Interviewer: Which surface of the target does this binder cover? The target is the TipAS antibiotic-recognition domain-containing protein from Lactococcus chungangensis.

Target sequence: MQRSYLLYEKERLTMLLDTLERSVQDMKGSSTMTQAEKFKGFDFTKENPYENEAKERFGTKAIAQTKEKIDSLSNDGKQKISDQMNQLFHDLAKLKDEKPTATITQAAIANMYHTFNDTLGYHYTLEAFAGLGQMYVQDERFTENLRQYGEGFPEFLAVAMTYYAQKV

Starting minibinder, 67 residues: MSMTMDELLLAAAILAVKKDHSTDPEEREEIRAQARAILDEFKDRMAFPLGAPGHQFELFRAISEEF

In silico complex, binder last:
């Protein structure tokens, strides 16, 4: 039995328990602030006095790259991407009862990573990809979306994506 | 009027800087509340497609650590 599999399986079970506890705590609705309240004090027709410092702190490159986009796609192109994403997660969910570290699982996760980067142009680093997997179990909106594909699926993905990113 | 994902991230980044320039506890808490609402909207939009472009996701994570 592979030791690395046991360590990642322990992590998956731990995340499942944490996810259940957060779901119980997250029973109330989220705070809702109006658009006017959210953007109080902003005038997007003018450069904000803190804007240059913000770009320097958080990286002008990251902000500039978000302007390159899939958002320029036609409605047909956006539908095609949505269909590809639905199929991707549907196919991944077929493996949710497999070991996250199994060769078949890791091949499917590699396909996910390359779909994000090569097909969608998302340019995830391996570290960011593992971070996205952690958000799948840390935020109920992601977790609930993923549970439509099956129980335990968010936790399966989080472990499998983390293992993939650490393997090189 | 709907803000773009880029505008949400820029606004939240601006608020992080503004918070650091403020010494008024009430103003700092108001800035935190505003920024959290903006970042929550970004997260809502990202949750539906189960992701966002990687640099937007990394920027979101970095800005969120400020609040």
């Amino acid at each position: 039995m592979q030791r690395s599999y046991l360590l990642y399986e322990k992590e998956r079970l731990t995340m499942l328990l944490d996810t259940l506890e957060r779901s119980v705590q997250d029973m109330k609705g989220s705070s809702t602030m109006t658009q006017a309240e959210k953007f109080k004090g902003f005038d997007f027709t003018k450069e904000n006095p803190y804007e240059n410092e913000a770009k320097e702190r958080f990286g002008t490159k990251a902000i500039a790259q978000t302007k390159e986009k899939i958002d320029s796609l036609s409605n047909d192109g956006k539908q095609k991407i949505s269909d590809q994403m639905n199929q991707l997660f549907h196919d991944l969910a077929k493996l949710k009862d497999e070991k996250p570290t199994a060769t078949i699982t890791q091949a499917a996760i590699a396909n996910m990573y390359h779909t994000f980067n090569d097909t969608l142009g998302y340019h995830y680093t391996l570290e960011a990809f593992a971070g996205l997997g952690q958000m799948y179990v840390q935020d109920e909106r992601f977790t609930e979306n993923l549970r439509q594909y099956g129980e335990g699926f968010p936790e399966f993905l989080a472990v499998a994506m983390t293992y993939y990113a650490q393997k090189v | 009027m709907s803000m773009t994902m880029d505008e949400l991230l820029l606004a939240a980044a601006i608020l992080a800087v503004k918070k650091d320039h403020s010494t008024d506890p009430e103003e700092r808490e108001e800035i935190r509340a505003q920024a959290r609402a903006i970042l929550d909207e970004f997260k809502d939009r990202m949750a539906f497609p189960l992701g966002a472009p990687g640099h937007q996701f990394e920027l979101f994570r970095a800005i969120s650590e400020e609040f």

Designer: A broad, mostly helical one. The binder's three helices and a loop meet target aromatics such as F39, F42, Y50, F58 and F142, along with charged K38, R57 and R141. Every structure and outcome here comes from computation, not measurement.

Interviewer: Binder E66 forms a salt bridge with target R57 and rests against F58. What does E66D do?

Designer: The ranking holds steady. Aspartate keeps the bridge but no longer reaches F58, suggesting that this contact is dispensable.

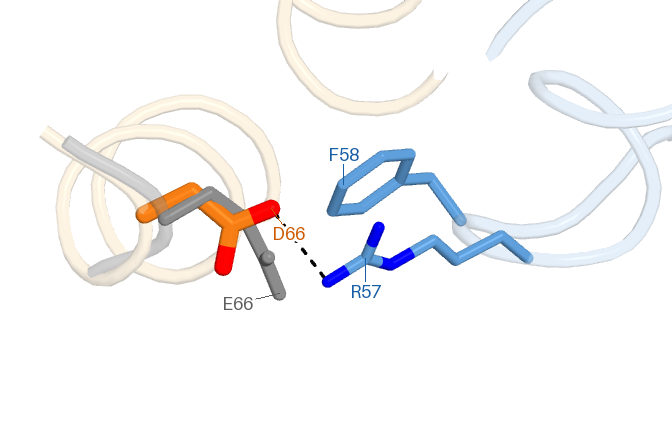
E66D beside target R57 and F58, with the old side chain gray, the new one orange and target residues blue. These views use one predicted model apiece and draw its polar contacts as dashes; the discussion ignores those that don't recur across predictions.

Interviewer: And D6W, where the aspartate lies against target T66?

Designer: It comes out about level. Tryptophan meets target I63 and K67 and hydrogen-bonds to the backbone of that I63, but the added contacts bring no clear advantage.

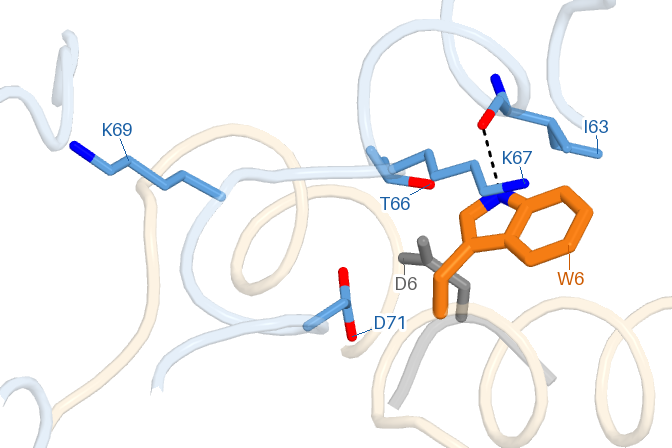
D6W with target I63, T66 and K67.

Interviewer: Binder M46 touches target M135 and F142. What about M46L?

Designer: Predicted affinity is essentially unchanged. Leucine retains only F142, so the contact with M135 seems optional.

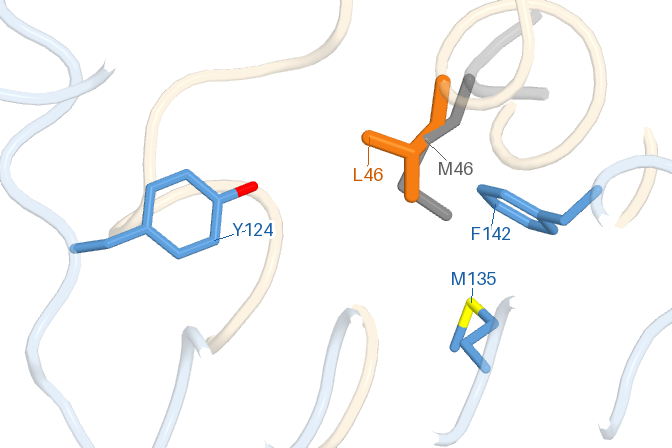
M46L with target M135 and F142.

Interviewer: One mutant combines A52W and I63M. In the binder's loop, A52 makes a backbone hydrogen bond to target Y124, while binder I63 leans on target F58.

Designer: The pair ranks lower. Both contacts survive, and tryptophan adds target L132, Y136 and F142, but binder M46, A47 and L50 lose contacts. The ring may crowd the loop, though neither change is tested alone.

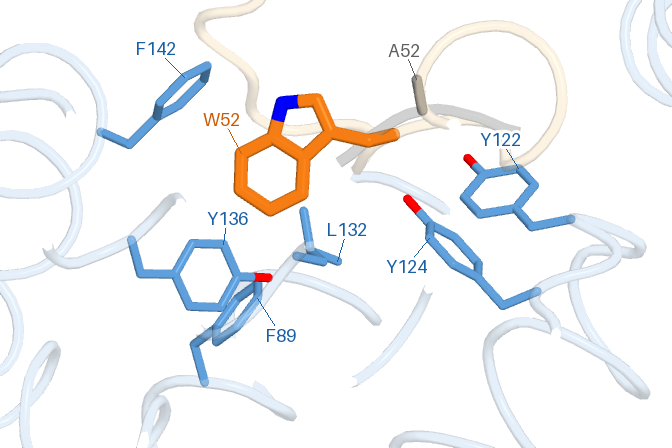
A52W among target Y124, L132, Y136 and F142.

Interviewer: What of E41A with K43Q, in the second helix? E41 hydrogen-bonds to target Q35 and pairs with K38, and binder K43 pairs with target D139, near R141.

Designer: Together they are predicted to impair binding. Alanine hardly reaches K38, while glutamine hydrogen-bonds to D139 and R141. Losing the salt bridges probably matters, but their shares can't be separated.

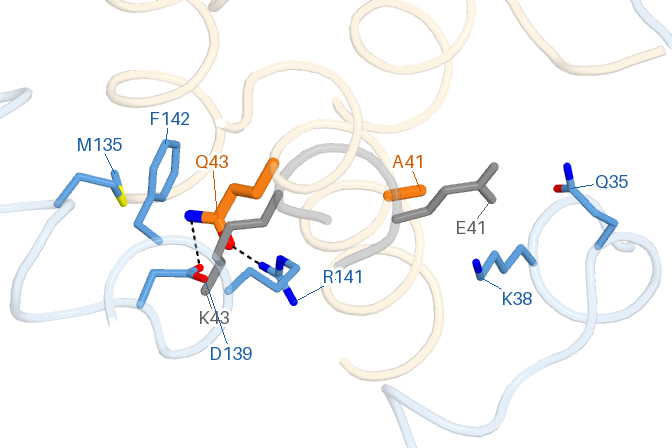
E41A and K43Q with target Q35, K38, D139 and R141.

Interviewer: Binder I38 sits against target K38 and F39. How does I38L fare?

Designer: Much the same. Leucine keeps both partners, so either branched shape appears to fit.

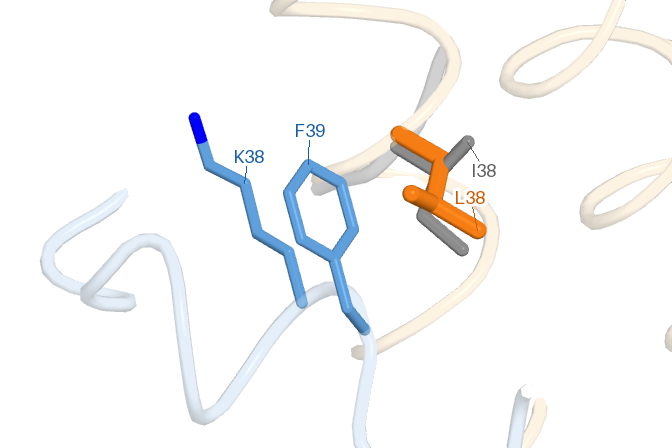
I38L beside target K38 and F39.

Interviewer: Q56, in the binder's third helix, has no stable target contact. What happens with Q56L?

Designer: It is predicted to improve binding and replaces the starting design as the current lead. Leucine only grazes target I63, which binder L59 now also touches, while binder M46 and L50 shed contacts. A more hydrophobic, helix-friendly residue may settle this region, but the contacts alone don't explain the gain.

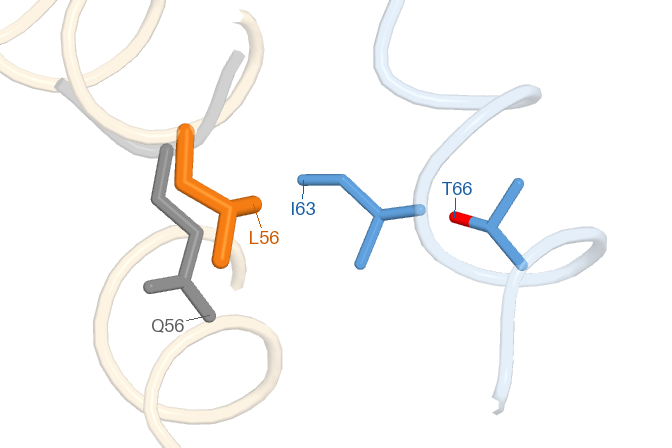
Q56L with target I63 and T66.

Interviewer: Then I14Y with A62R? Binder I14 nestles among target F42, N48, Y50 and E51, and binder A62 just brushes target F58.

Designer: That mutant comes out far behind in the prediction. Tyrosine keeps those neighbours and adds target A54, while arginine lies against F58 and hydrogen-bonds to its backbone. Binder L10 loses target E51 and K55, hinting that extra bulk shifts the first helix, although either change could be responsible.

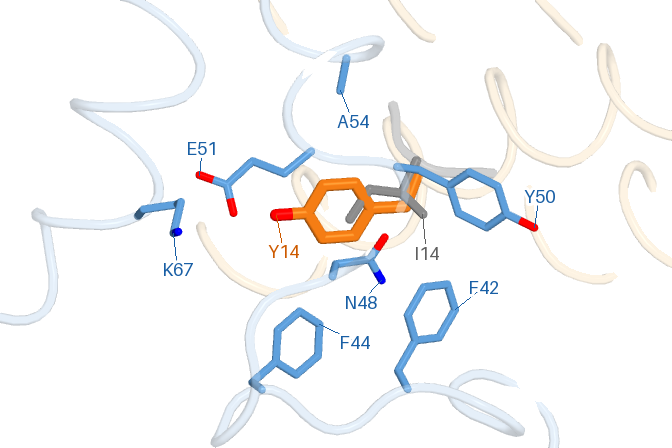
I14Y among target F42, N48, Y50, E51 and A54.

Interviewer: In the current lead, D6 touches target I63. Does D6S matter?

Designer: The calculation has no real preference. Serine keeps that contact, and since tryptophan is also tolerated, the position looks permissive.

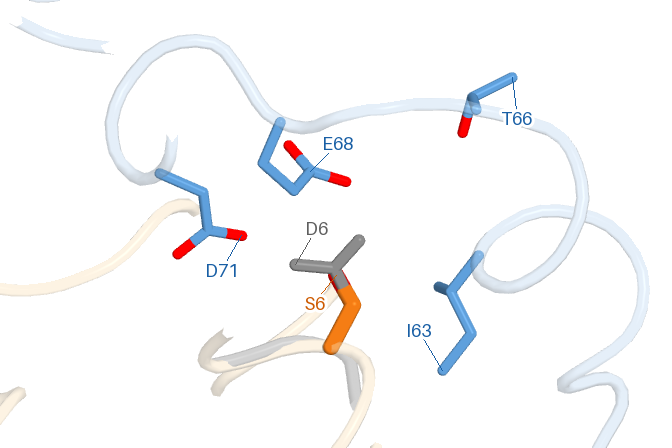
D6S with target I63, T66 and E68.

Interviewer: Binder A47, in the loop, contacts target R141 and F142. What does A47F give?

Designer: It is strongly disfavored by the calculation. No reliable bound arrangement emerges, so there are no new contacts to interpret. Plausibly, a phenyl ring cannot fit where the methyl group sits.

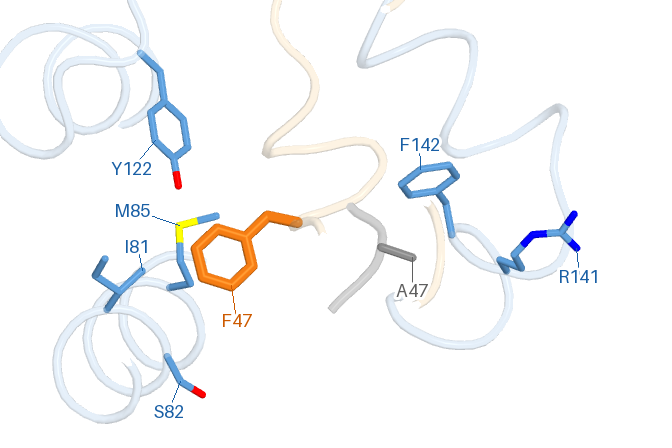
A47F laid onto the earlier design's pose, with target M85, R141 and F142.

Interviewer: And K43R, where the lysine bridges to target D139 beside the positive R141?

Designer: It ties with the current lead. Arginine preserves both the bridge and the like-charge neighbour, so either positive side chain seems to serve.

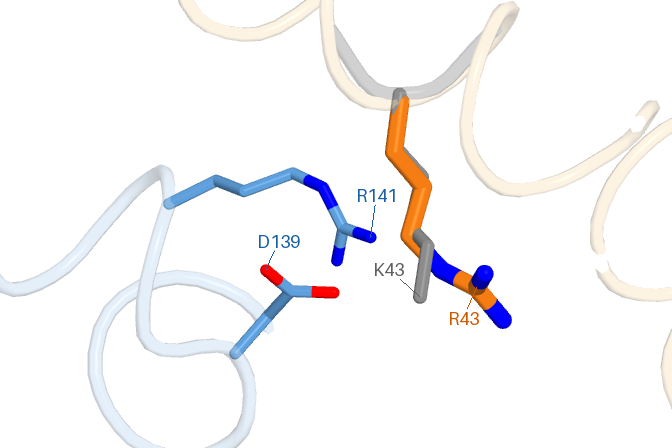
K43R beside target D139 and R141.

Interviewer: Binder S64 makes no lasting contact with the target. What about S64K?

Designer: The prediction hardly moves. Lysine finds no steady partner either, presumably because it lies outside the interface.

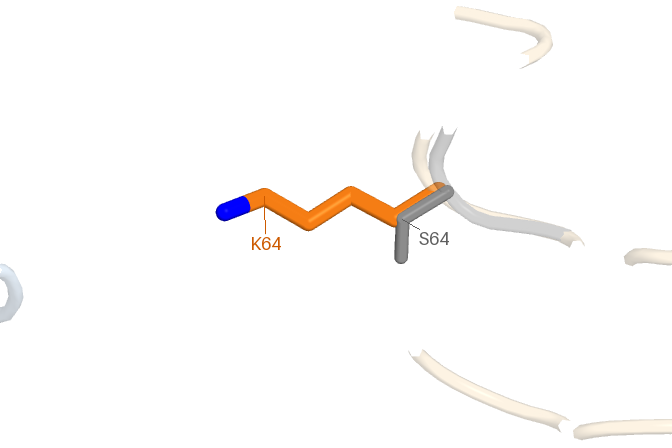
S64K, with no target residue close enough to draw.

Interviewer: How about A62K alone, replacing the alanine that skims target F58?

Designer: It ranks about the same. Lysine rests on F58 and hydrogen-bonds to the backbone of target R57. A long, positive side chain apparently fits, which casts suspicion on I14Y in the earlier pair without isolating it.

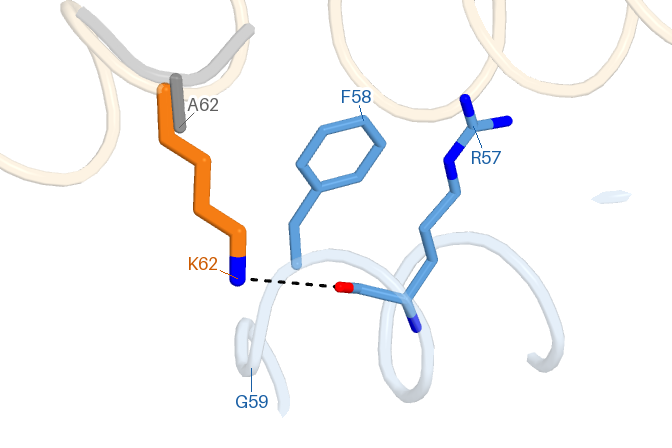
A62K with target R57, F58 and G59.

Interviewer: What does A52L do, given that alanine's backbone bond to target Y124?

Designer: Predicted affinity falls sharply. The bond remains, but leucine adds no packing, and the binder's second helix loses contacts with target M33 and K38, including the salt bridge from E41. The position may need a small residue, though size alone can't explain why the tryptophan mutant suffers less.

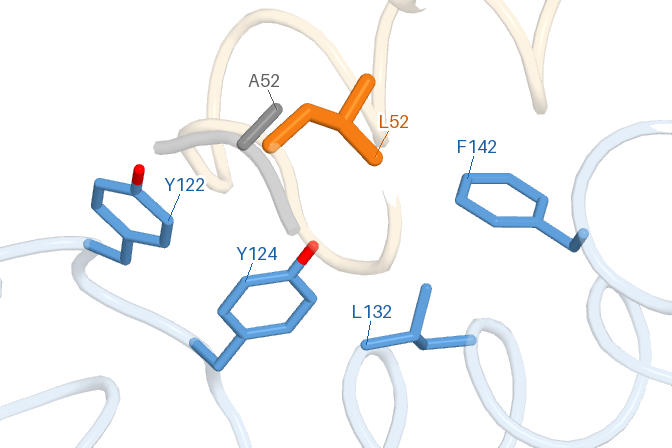
A52L among target Y122, Y124, L132 and F142.

Interviewer: Also in the binder's loop, F48 touches target N145 and P49 touches target S82. What comes of F48H with P49Q?

Designer: This mutant ranks lower. Histidine scarcely reaches N145, and glutamine only brushes target M85. Weaker packing or the loss of proline's rigidity could account for it.

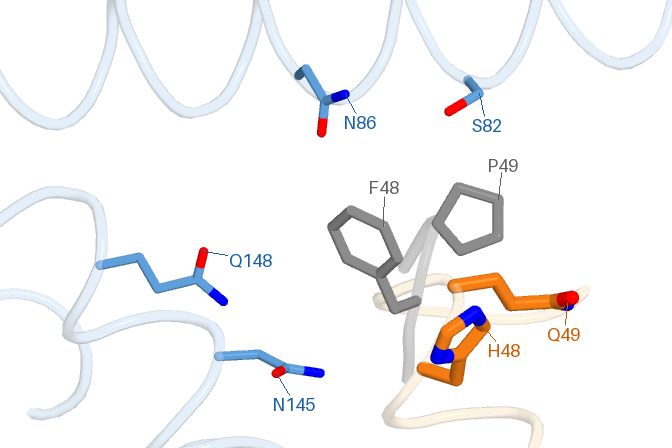
F48H and P49Q with target S82, N86 and N145.

Interviewer: And F48P with E58Q? Binder F48 again starts against target N145, while binder E58 hydrogen-bonds to target T125 and touches A128.

Designer: The pair comes out ahead in the prediction and becomes the current lead. Proline tucks against target F89, F142, N145 and L146, with a backbone hydrogen bond to N145. Glutamine keeps A128 and switches its hydrogen bond to target E127. Proline may shape the loop to suit that largely hydrophobic patch, but the credit belongs to the pair.

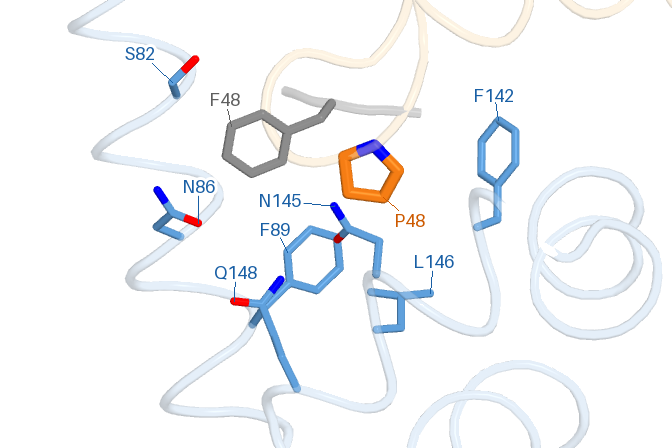
F48P among target F89, F142, N145 and L146.

Interviewer: Which design is best overall?

Designer: The one carrying Q56L, F48P and E58Q. It ranks far higher than the start, and its interface is predicted with confidence.

Final sequence: MSMTMDELLLAAAILAVKKDHSTDPEEREEIRAQARAILDEFKDRMAPPLGAPGHLFQLFRAISEEF

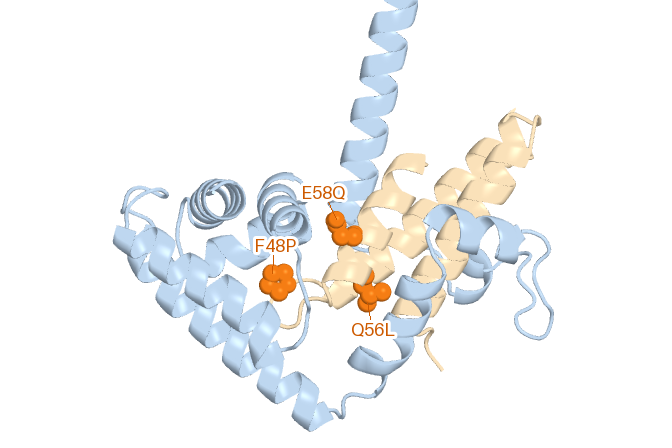
The final complex, with the target pale blue, the binder pale orange and side chains that differ from the start as orange spheres.

Interviewer: So what does this target want from a binder?

Designer: The predictions favor close hydrophobic packing supported by charge pairs. In the best model, binder I14 and V17 cover target Y50, binder L59 and I63 meet target F58, and binder F57 and F60 meet target M135, though most of these go untested. The loop does best with prolines at 48 and 49 and alanines at 47 and 52, alongside leucine at 56 and glutamine at 58 in the third helix.

They also favor keeping an acidic residue at binder 41 together with a basic one at 43, facing target K38 and D139. Binder positions 6, 38, 46, 62, 64 and 66 allow some variation. What to avoid is bulk at 47 or 52 and, less certainly, a large aromatic at 14 or polar replacements at 48 and 49 together.